# Tuning an antibody against PagR, round by round

The target is the transcriptional repressor PagR, from the Bacillus cereus group.

Target sequence: MIIITNPKIECMDFEENSELLKIMGHPMRLKIIYELHKHKMLNGMQITNILNLPQSTVSQHICKMKGKILKGNRKGLEIYYSISNPKVEKIITLLIPNK

Starting antibody Fv, numbered sequentially along each chain: VH: QVQLVQSGAEVKKPGSSVKVSCKASGYTFTDYFISWVRQAPGQGLEWMGRINTFYGSSNYAQKFQGRVTITADKSTSTAYMELSSLRSEDTAVYYCARSGKPPKSTFALDYWGQGTTVTVSS VL: QSVLTQPPSASGTPGQRVTISCSGSSSDFGRAPVNWYQQLPGTAPKLLIYDNNKRPRGVPDRFSGSKSGTSASLAISGLQSEDEADYYCAAGLNKPGGLVFGGGIKLTVL

Predicted structure:
């Protein structure tokens, strides 16, 4: 039995990229991504303070982005977040050009 | 150099509103937060709230929630504080002050306006 | 709770080292950076110390800050008559972005 598959459609990542855009597609998450792009690394409290938003709201959105868009690294007693996906860096620059 | 210049003194009646302006110069207005702090005669400093001038989002001290509105106009580099339903205990000097953004401290008020005296009397 | 406690007054003589204290009652204070402000009579406050122990440009090095646990301190060495002022500690104790000032301490130089 020979199974012929479309050999590189999975490398084009249509499903993965669609999921990425769905996660990014919230105004709050775009703001968080923009600040992380700008400052490279921020902890949850810094993000909360920058955006002037409830801590629980910010934590909720960070949680939805961990693993696919953001990564967390412990630095002392705090967890610092950064963008882990290079596509996200490119997308946010296109949508919100930095001067 | 960095300057915060506030509008002039105001005399108001109880129940009215006051709007104080704070014009910033000498730096990029949207790179810093603006806080409002008041001081009643012979009393200490009391934080009222702040605005992120880039996003226009404001946060208020619980005591002033519902009575204070802090706004900013990027085109004029000016922040505003409006306090409504004035009472005699709102008589104070009202200051605007600038604070830095993360990763720097966002609570350090490094430059202050000259203050605006608001007197509430019948 | 969002209260910072300072003694109401302190005094010293020229050349002396004076320490002014500030304490918080909540666990959030232990993690919050403390800033200090000097207010000369009839003037706006001036940032003296930020992030516990850092001096802005133009503040003499005879002013120093420290923090340990629930207590923060401002030390003034080589006390001068011009140091007579009100001093306030402040910290971000409310979330998000809340700022709390201590009640202030009047420093008299004898």
């Amino acid at each position: 039995m020979i199974i012929i598959t479309n050999p590189k459609i999975e490398c084009m990542d249509f499903e993965e990229n669609s999921e990425l855009l769905k996660i990014m597609g919230h105004p709050m998450r775009l703001k968080i991504i923009y600040e992380l792009h700008k400052h490279k690394m921020l902890n949850g409290m810094q993000i909360t303070n920058i955006l002037n938003l409830p801590q629980s709201t910010v934590s909720q959105h960070i949680c939805k982005m961990k693993g696919k868009i953001l990564k967390g690294n412990r630095k002392g007693l705090e967890i610092y977040y950064s963008i882990s996906n290079p596509k996200v860096e490119k997308i946010i620059t296109l949508l919100i050009p930095n001067k | 150099q960095v300057q915060l210049v506030q509008s002039g003194a105001e005399v108001k009646k109880p129940g009215s509103s006051v709007k104080v302006s704070c014009k910033a110069s000498g730096y990029t207005f949207t790179d810093y937060f603006i806080s409002w702090v008041r001081q009643a005669p012979g009393q200490g400093l009391e934080w009222m709230g702040r605005i992120n001038t880039f996003y226009g989002s404001s946060n208020y001290a619980q005591k002033f929630q519902g009575r204070v509105t802090i706004t900013a106009d990027k085109s004029t580099s000016t922040a505003y504080m409006e306090l409504s339903s004035l009472r005699s205990e709102d008589t104070a000097v009202y200051y605007c002050a600038r604070s830095g953004k993360p990763p720097k401290s966002t609570f350090a008020l490094d430059y202050w306006g000259q203050g605006t005296t608001v007197t509430v009397s019948s | 709770q969002s209260v910072l406690t300072q003694p109401p007054s302190a005094s010293g003589t020229p050349g002396q080292r004076v320490t002014i204290s500030c304490s918080g009652s909540s666990s959030d204070f232990g993690r919050a950076p403390v800033n200090w402000y000097q207010q000369l009579p009839g003037t706006a406050p001036k940032l003296l110390i930020y992030d516990n122990n850092k001096r802005p440009r133009g503040v003499p090095d005879r002013f120093s800050g420290s923090k340990s646990g629930t207590s923060a301190s401002l030390a003034i060495s080589g006390l001068q008559s011009e140091d007579e002022a009100d001093y306030y500690c402040a910290a971000g104790l409310n979330k998000p972005g809340g700022l709390v000032f201590g009640g202030g301490i009047k420093l008299t130089v004898l």

Every structure and binding outcome here comes from computation rather than experiment.

## Round 1: VH 33 and VL 96

Problem: True or false: F to Y at VH position 33, with P to L at VL position 96, strengthens predicted binding.

Solution: False; predicted binding gets far weaker. In the starting design, VH F33 rests against target N49 and I50, and VL P96 against target T48, L53 and P54. The variant cannot be placed reliably on the target. An added hydroxyl or a less rigid loop could be responsible, but the two mutations cannot be separated. The starting design remains the current lead.

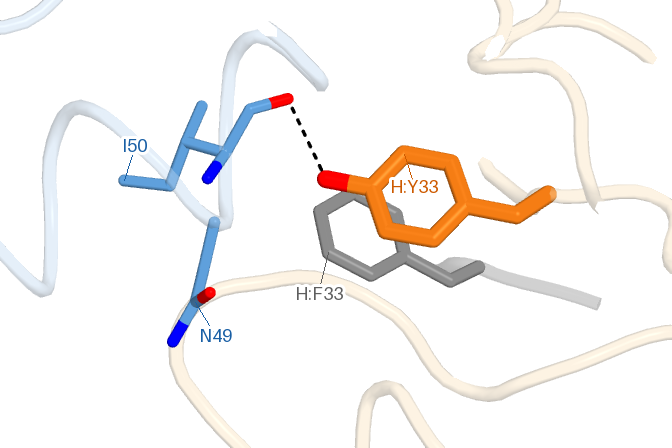
F to Y at VH position 33, with the old side chain in gray, the new one in orange, and target N49 and I50 in blue. Dashes in these pictures mark polar contacts in a single prediction; the text follows the consensus of the predictions, so the two can differ.

## Round 2: VH 57

Problem: Does S to T at VH position 57 bring stronger predicted binding than the current lead's?

Solution: Yes, stronger binding is predicted. Like serine, threonine at this CDR-H2 position hydrogen bonds to the backbone of target L51 and uses its own backbone to bond with target N52. It also leans on target L53, while VH P102 gains contact with target N49. The extra methyl group probably adds nonpolar contact without disturbing the polar ones. This variant becomes the current lead.

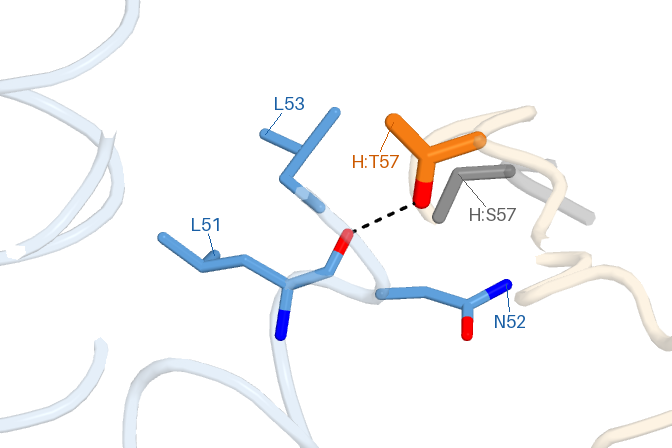
S to T at VH position 57, beside target L51, N52 and L53.

## Round 3: VH 50 and 55

Problem: If we swap in R to Y at VH position 50 and Y to W at VH position 55, does the modelled grip change?

Solution: Yes, the antibody is predicted to lose much of its hold. In the current lead, VH R50 hydrogen bonds to target N52, while VH Y55 lies against target K31, E35 and L51 and hydrogen bonds to that glutamate. The variant yields no trustworthy complex, so disruption of either site is only a plausible cause. Neither mutation is kept.

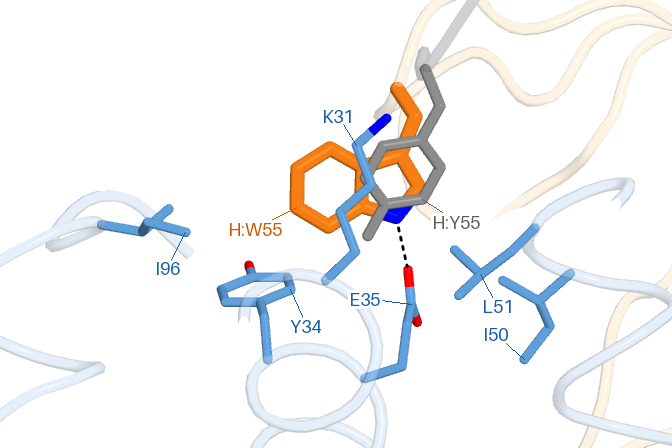
Y to W at VH position 55, among target K31, Y34, E35, I50, L51 and I96.

## Round 4: VL 97

Problem: Does G to T at VL position 97 hurt predicted binding?

Solution: No, the prediction is essentially unchanged. The backbone of this CDR-L3 glycine hydrogen bonds to target N49, whereas threonine only grazes that residue. The bond therefore seems dispensable. With nothing gained, the current lead stands.

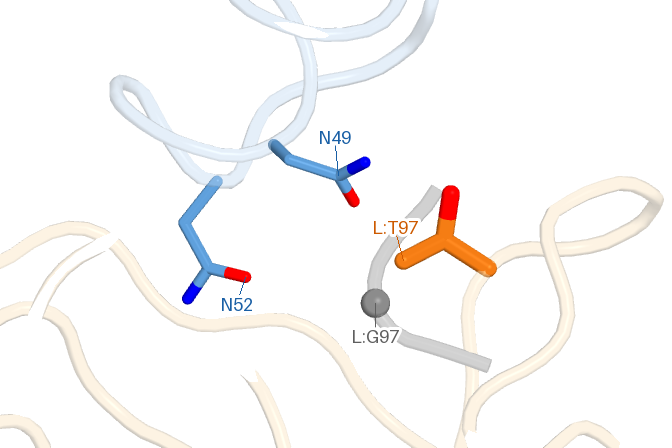
G to T at VL position 97, near target N49 and N52.

## Round 5: VH 52

Problem: Is predicted binding preserved with N to E at VH position 52?

Solution: No, it is predicted to fall sharply. VH N52 hydrogen bonds to the backbone of target I50, and the mutant has no dependable bound structure. Glutamate is longer, charged and unable to donate a hydrogen bond, which probably makes it a poor partner for that backbone. Asparagine stays.

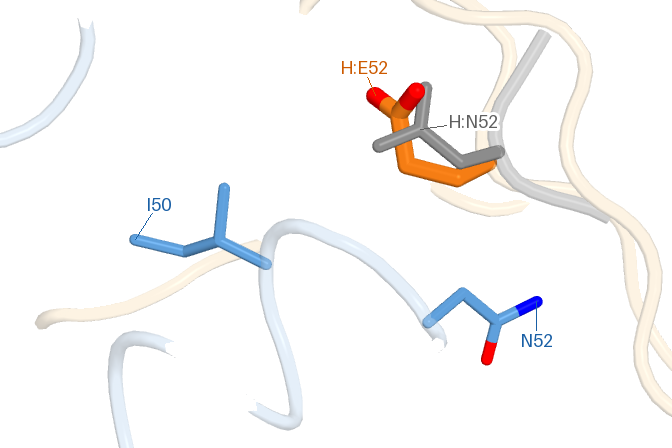
N to E at VH position 52, near target I50 and N52.

## Round 6: VH 55 and VL 97

Problem: True or false: Y to I at VH position 55, with G to H at VL position 97, strengthens modelled binding.

Solution: False; modelled binding gets much weaker, and no convincing complex emerges. Isoleucine has neither tyrosine's flat ring nor its hydroxyl for target E35. Histidine adds bulk where glycine bonds to target N49. Either change could contribute, and both are discarded.

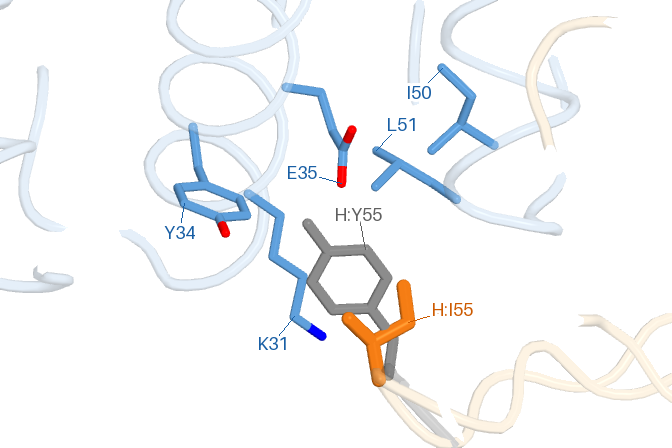
Y to I at VH position 55, overlaid on the earlier design's pose with target K31, Y34, E35, I50 and L51.

## Round 7: VH 55

Problem: Does Y to D at VH position 55 give stronger predicted binding than the current lead's?

Solution: No, predicted binding weakens greatly, leaving no reliable placement on the target. Aspartate is probably too short to cover target K31, E35 and L51 as tyrosine does, and it may be repelled by that glutamate. Since this mutation comes alone, it shows directly that the position matters. Tyrosine stays.

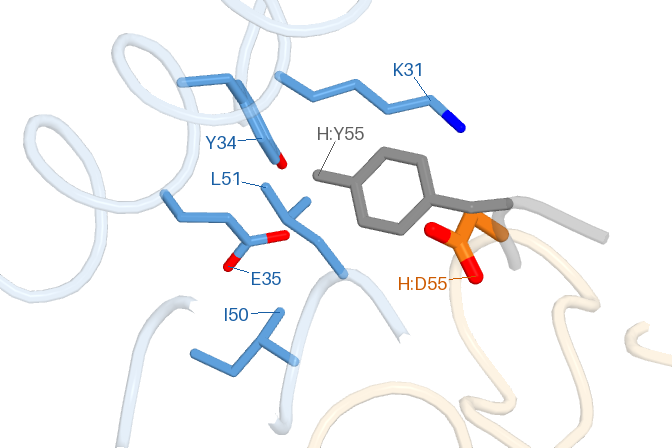
Y to D at VH position 55, with target K31, Y34, E35, I50 and L51.

## Round 8: VH 33 and 55

Problem: With F to N at VH position 33 and Y to F at VH position 55, does the modelled antibody hold on any differently?

Solution: Yes, its predicted hold loosens. VH position 33 only brushes target N49 and I50, both before and after, and asparagine also skims target N52. VH F55 keeps tyrosine's neighbours and adds target Y34, but loses the hydrogen bond to target E35.

Elsewhere, VH D31 forms a salt bridge with target K38 and VH F54 reaches target I96, while VH P102 leaves target N49. The missing hydroxyl may explain the decline, but so may the polar replacement at VH 33. The pair is dropped.

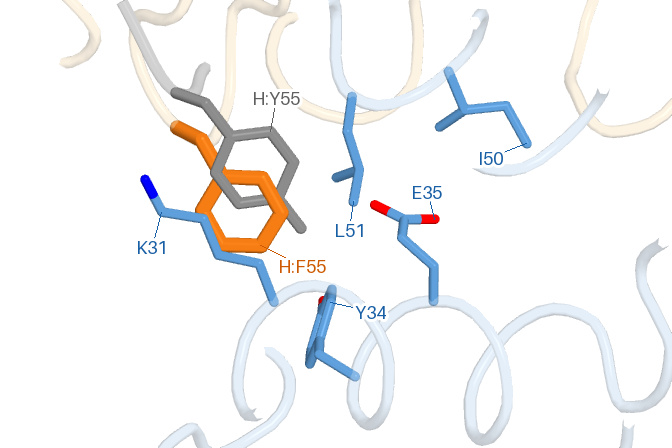
Y to F at VH position 55, with target K31, Y34, E35, I50 and L51.

## Round 9: VL 94 and 97

Problem: Does N to V at VL position 94, with G to E at VL position 97, hurt predicted binding?

Solution: No, predicted binding is about the same. Valine settles against target M45, which asparagine hardly reaches. Glutamate gives up glycine's backbone bond to target N49 and only skirts target T48, L53, P54 and Q55. VH T106 also gains contact with target N49. These changes may cancel, or may simply matter little. The current lead is unchanged.

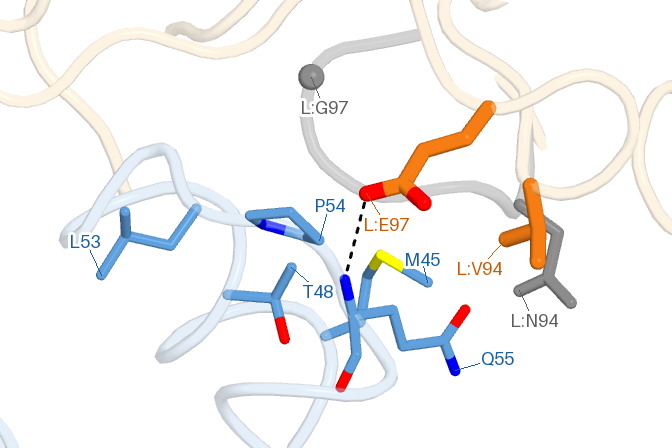
N to V at VL position 94 and G to E at VL position 97, with the old binder overlaid on the new pose beside target M45, T48, L53, P54 and Q55.

## Round 10: VH 53 and VL 97

Problem: Is predicted binding preserved with T to P at VH position 53 and G to L at VL position 97?

Solution: It is preserved and improved, according to the prediction. Leucine trades glycine's backbone bond to target N49 for close contact with target T48 and N49. VH 53 has no lasting target contact as either residue, though proline might stiffen CDR-H2.

VH R50 and T106 each gain a hydrogen bond to target N49, and VH K101 no longer sits near the similarly charged target K38. These gains may outweigh VH P102 leaving target N49 and VH P103 leaving target H39. Neither mutation can take sole credit, and both join the current lead.

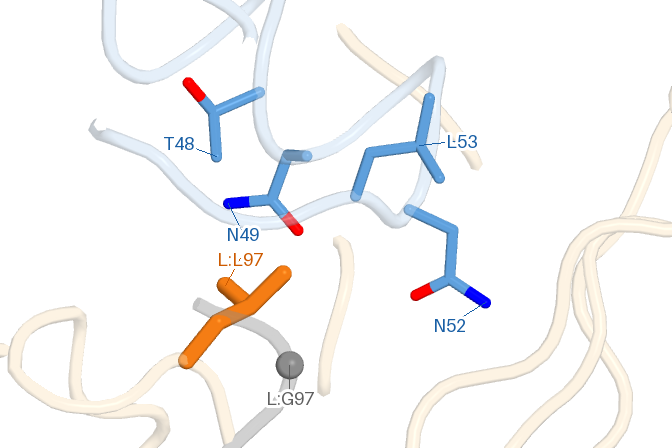
G to L at VL position 97, with the old binder overlaid on the new pose beside target T48, N49, N52 and L53.

## Round 11: VH 55 and 107

Problem: True or false: Y to D at VH position 55, with F to Y at VH position 107, strengthens computed binding.

Solution: False; computed binding is far weaker, with no credible bound arrangement. VH F107 only grazes target N49, whereas VH Y55 engages target K31, E35 and L51. Round 7 suggests that the aspartate is enough to cause the loss, so we learn little about tyrosine at VH 107. Neither is kept.

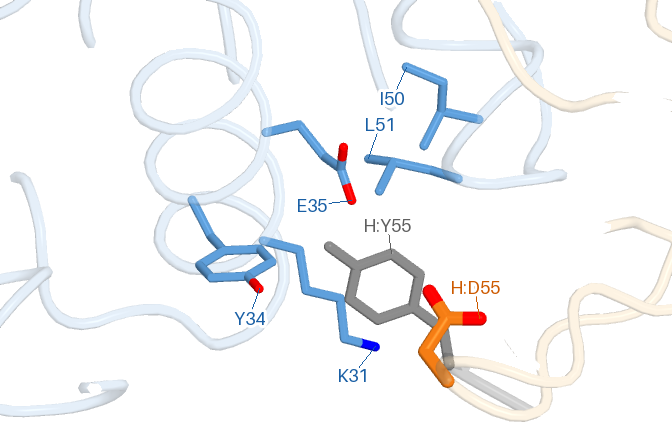
Y to D at VH position 55, overlaid on the earlier design's pose with target K31, Y34, E35, I50 and L51.

## Round 12: VH 33 and 107

Problem: Do F to M at VH position 33 and F to L at VH position 107 bring stronger predicted binding?

Solution: No; predicted binding roughly matches the current lead. VH F33 sits against target I50 and N52, while methionine makes only glancing contact with these and target N49. VH 107 stays at the fringe of target N49. VH T106 and VL L97 lose their contacts with that asparagine, but VH P103 picks up target H39 and L42, perhaps compensating. This nonpolar pair is tolerated but not adopted.

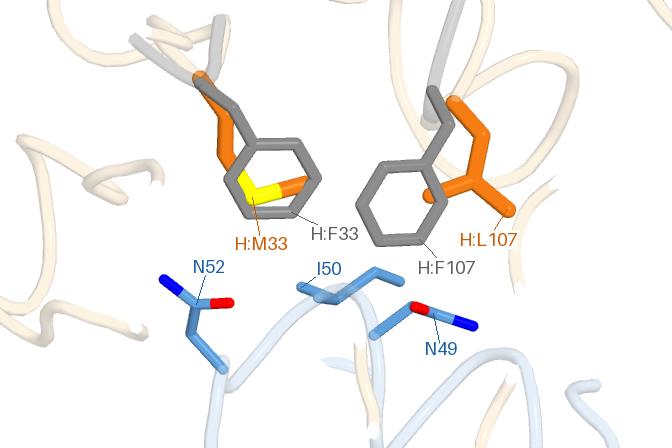
F to M at VH position 33 and F to L at VH position 107, with target N49, I50 and N52.

## Round 13: VL 94

Problem: If we swap in N to G at VL position 94, does the predicted hold change?

Solution: Not really; the prediction is much as before. In the current lead, asparagine rests on target M45. Glycine just brushes target M45 and Q55, and VH N59 gains contact with target N52. The side chain at VL 94 appears to contribute little, and the current lead stands.

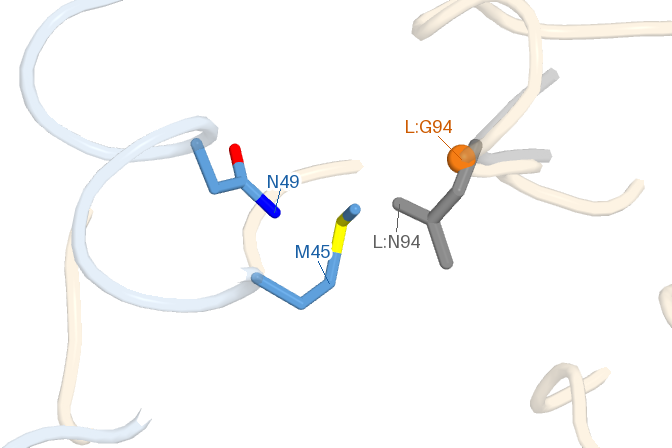
N to G at VL position 94, near target M45 and N49.

## Round 14: VH 33

Problem: Does F to E at VH position 33 hurt predicted binding?

Solution: Yes, predicted binding suffers badly. Glutamate hydrogen bonds to target N52 but gives up the ring's snug fit against target I50 and N52. VH R50 also loses its backbone bond to target N52, and VH T57 loses target L53. New contacts from VH N59 and P103 do not rescue it. Placing a charge beside the nonpolar target I50 probably costs more than the hydrogen bond repays. Phenylalanine stays.

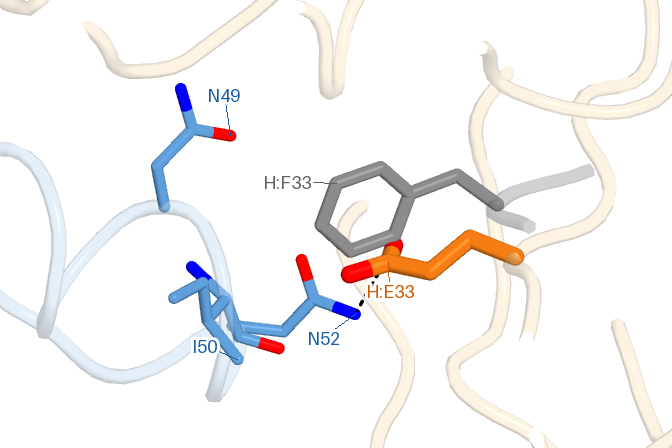
F to E at VH position 33, with target N49, I50 and N52.

## Round 15: VH 52

Problem: Is modelled binding preserved with N to V at VH position 52?

Solution: No, modelled binding is reduced. Valine leans on target N52, but its side chain cannot hydrogen bond to the backbone of target I50. VH F33 and R50 also lose contacts with target N52, although VH P103 gains target H39 and L42. Together with round 5, this suggests that the position needs a compact hydrogen bond donor. The mutation is discarded.

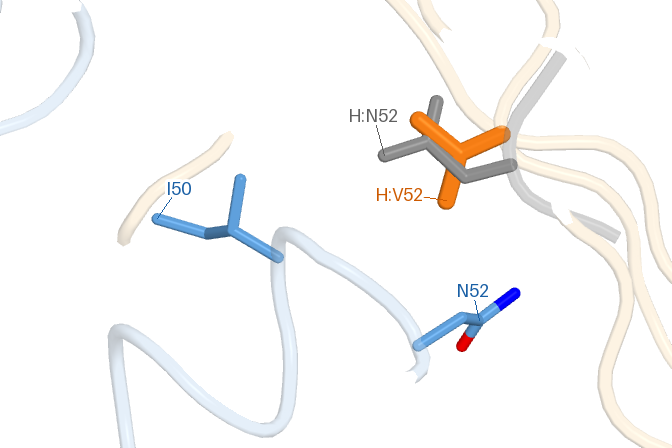
N to V at VH position 52, beside target I50 and N52.

## Round 16: VH 106 and 107

Problem: True or false: T to P at VH position 106, with F to W at VH position 107, strengthens predicted binding.

Solution: True, predicted binding improves. In CDR-H3, proline keeps threonine's contact with target N49 but loses its hydrogen bond. Tryptophan now bonds to that asparagine, which phenylalanine scarcely reached. VH P102 regains target N49 as VL L97 loses it, and VH F33 and R50 fit less closely against target N52.

Proline may steady the loop while tryptophan's ring NH supplies the bond, but their effects cannot be separated. Both enter the current lead.

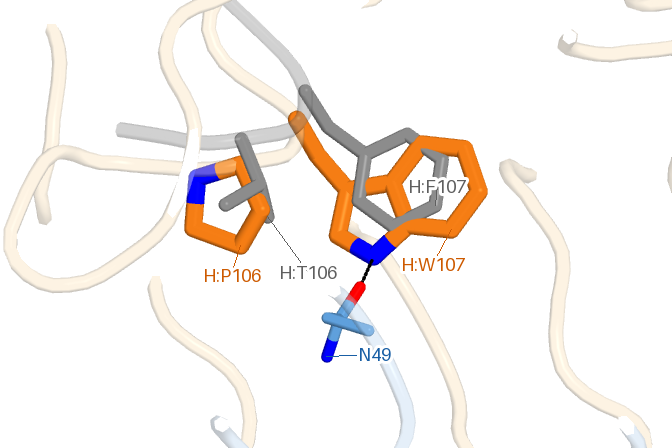
T to P at VH position 106 and F to W at VH position 107, beside target N49.

## Round 17: VH 54

Problem: Does F to Y at VH position 54 bring stronger predicted binding than the current lead's?

Solution: No; the two are predicted to bind about equally. Either ring lies against target Y34, and the added hydroxyl finds no new partner on the target. The mutation is not carried forward.

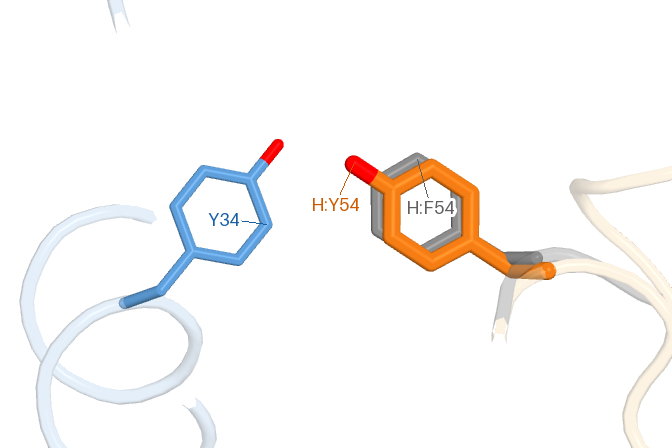
F to Y at VH position 54, beside target Y34.

## What PagR wants from a binder

The best design comes from round 16 and is predicted to bind far better than the start, with a confidently modelled interface. In VH, it carries T to P at position 53, S to T at position 57, T to P at position 106 and F to W at position 107. In VL, it carries G to L at position 97.

Final sequence: VH: QVQLVQSGAEVKKPGSSVKVSCKASGYTFTDYFISWVRQAPGQGLEWMGRINPFYGTSNYAQKFQGRVTITADKSTSTAYMELSSLRSEDTAVYYCARSGKPPKSPWALDYWGQGTTVTVSS VL: QSVLTQPPSASGTPGQRVTISCSGSSSDFGRAPVNWYQQLPGTAPKLLIYDNNKRPRGVPDRFSGSKSGTSASLAISGLQSEDEADYYCAAGLNKPLGLVFGGGIKLTVL

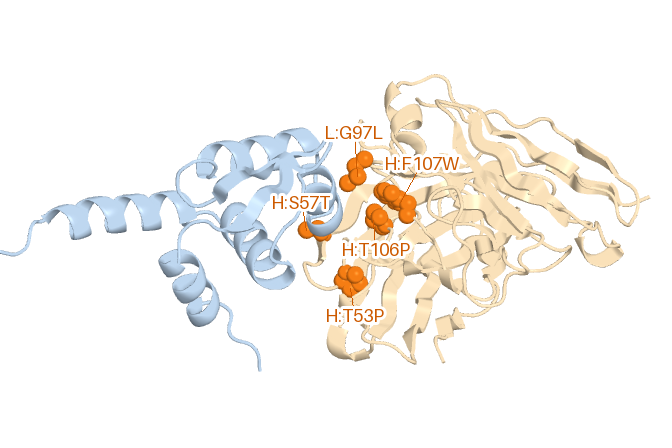
The whole final complex, with the target in pale blue, the binder in pale orange and side chains that differ from the start as orange spheres.

The predictions favor a binder that grips target N49 through L53 with both hydrogen bonds and nonpolar contact. CDR-H2 carries much of this interface. It does best with asparagine at VH 52 for the target I50 backbone, threonine at VH 57 for target L51 through L53, and tyrosine at VH 55 for target K31, E35 and L51. VH R50 bonds to target N49 and N52, though it was never changed alone.

Around target N49 and I50, the predictions favor a nonpolar residue at VH 33 and the pairing of VH P106 with W107. VH P53 and VL L97 are likewise supported only as a pair, with the leucine ending up against target N52. There is more freedom at VL 94 and 97, and VH 54 accepts either phenylalanine or tyrosine against target Y34.

Above all, the predictions argue against acidic side chains at VH 33, 52 and 55, and against trading the hydrogen bond donor at VH 52 for nonpolar contact alone.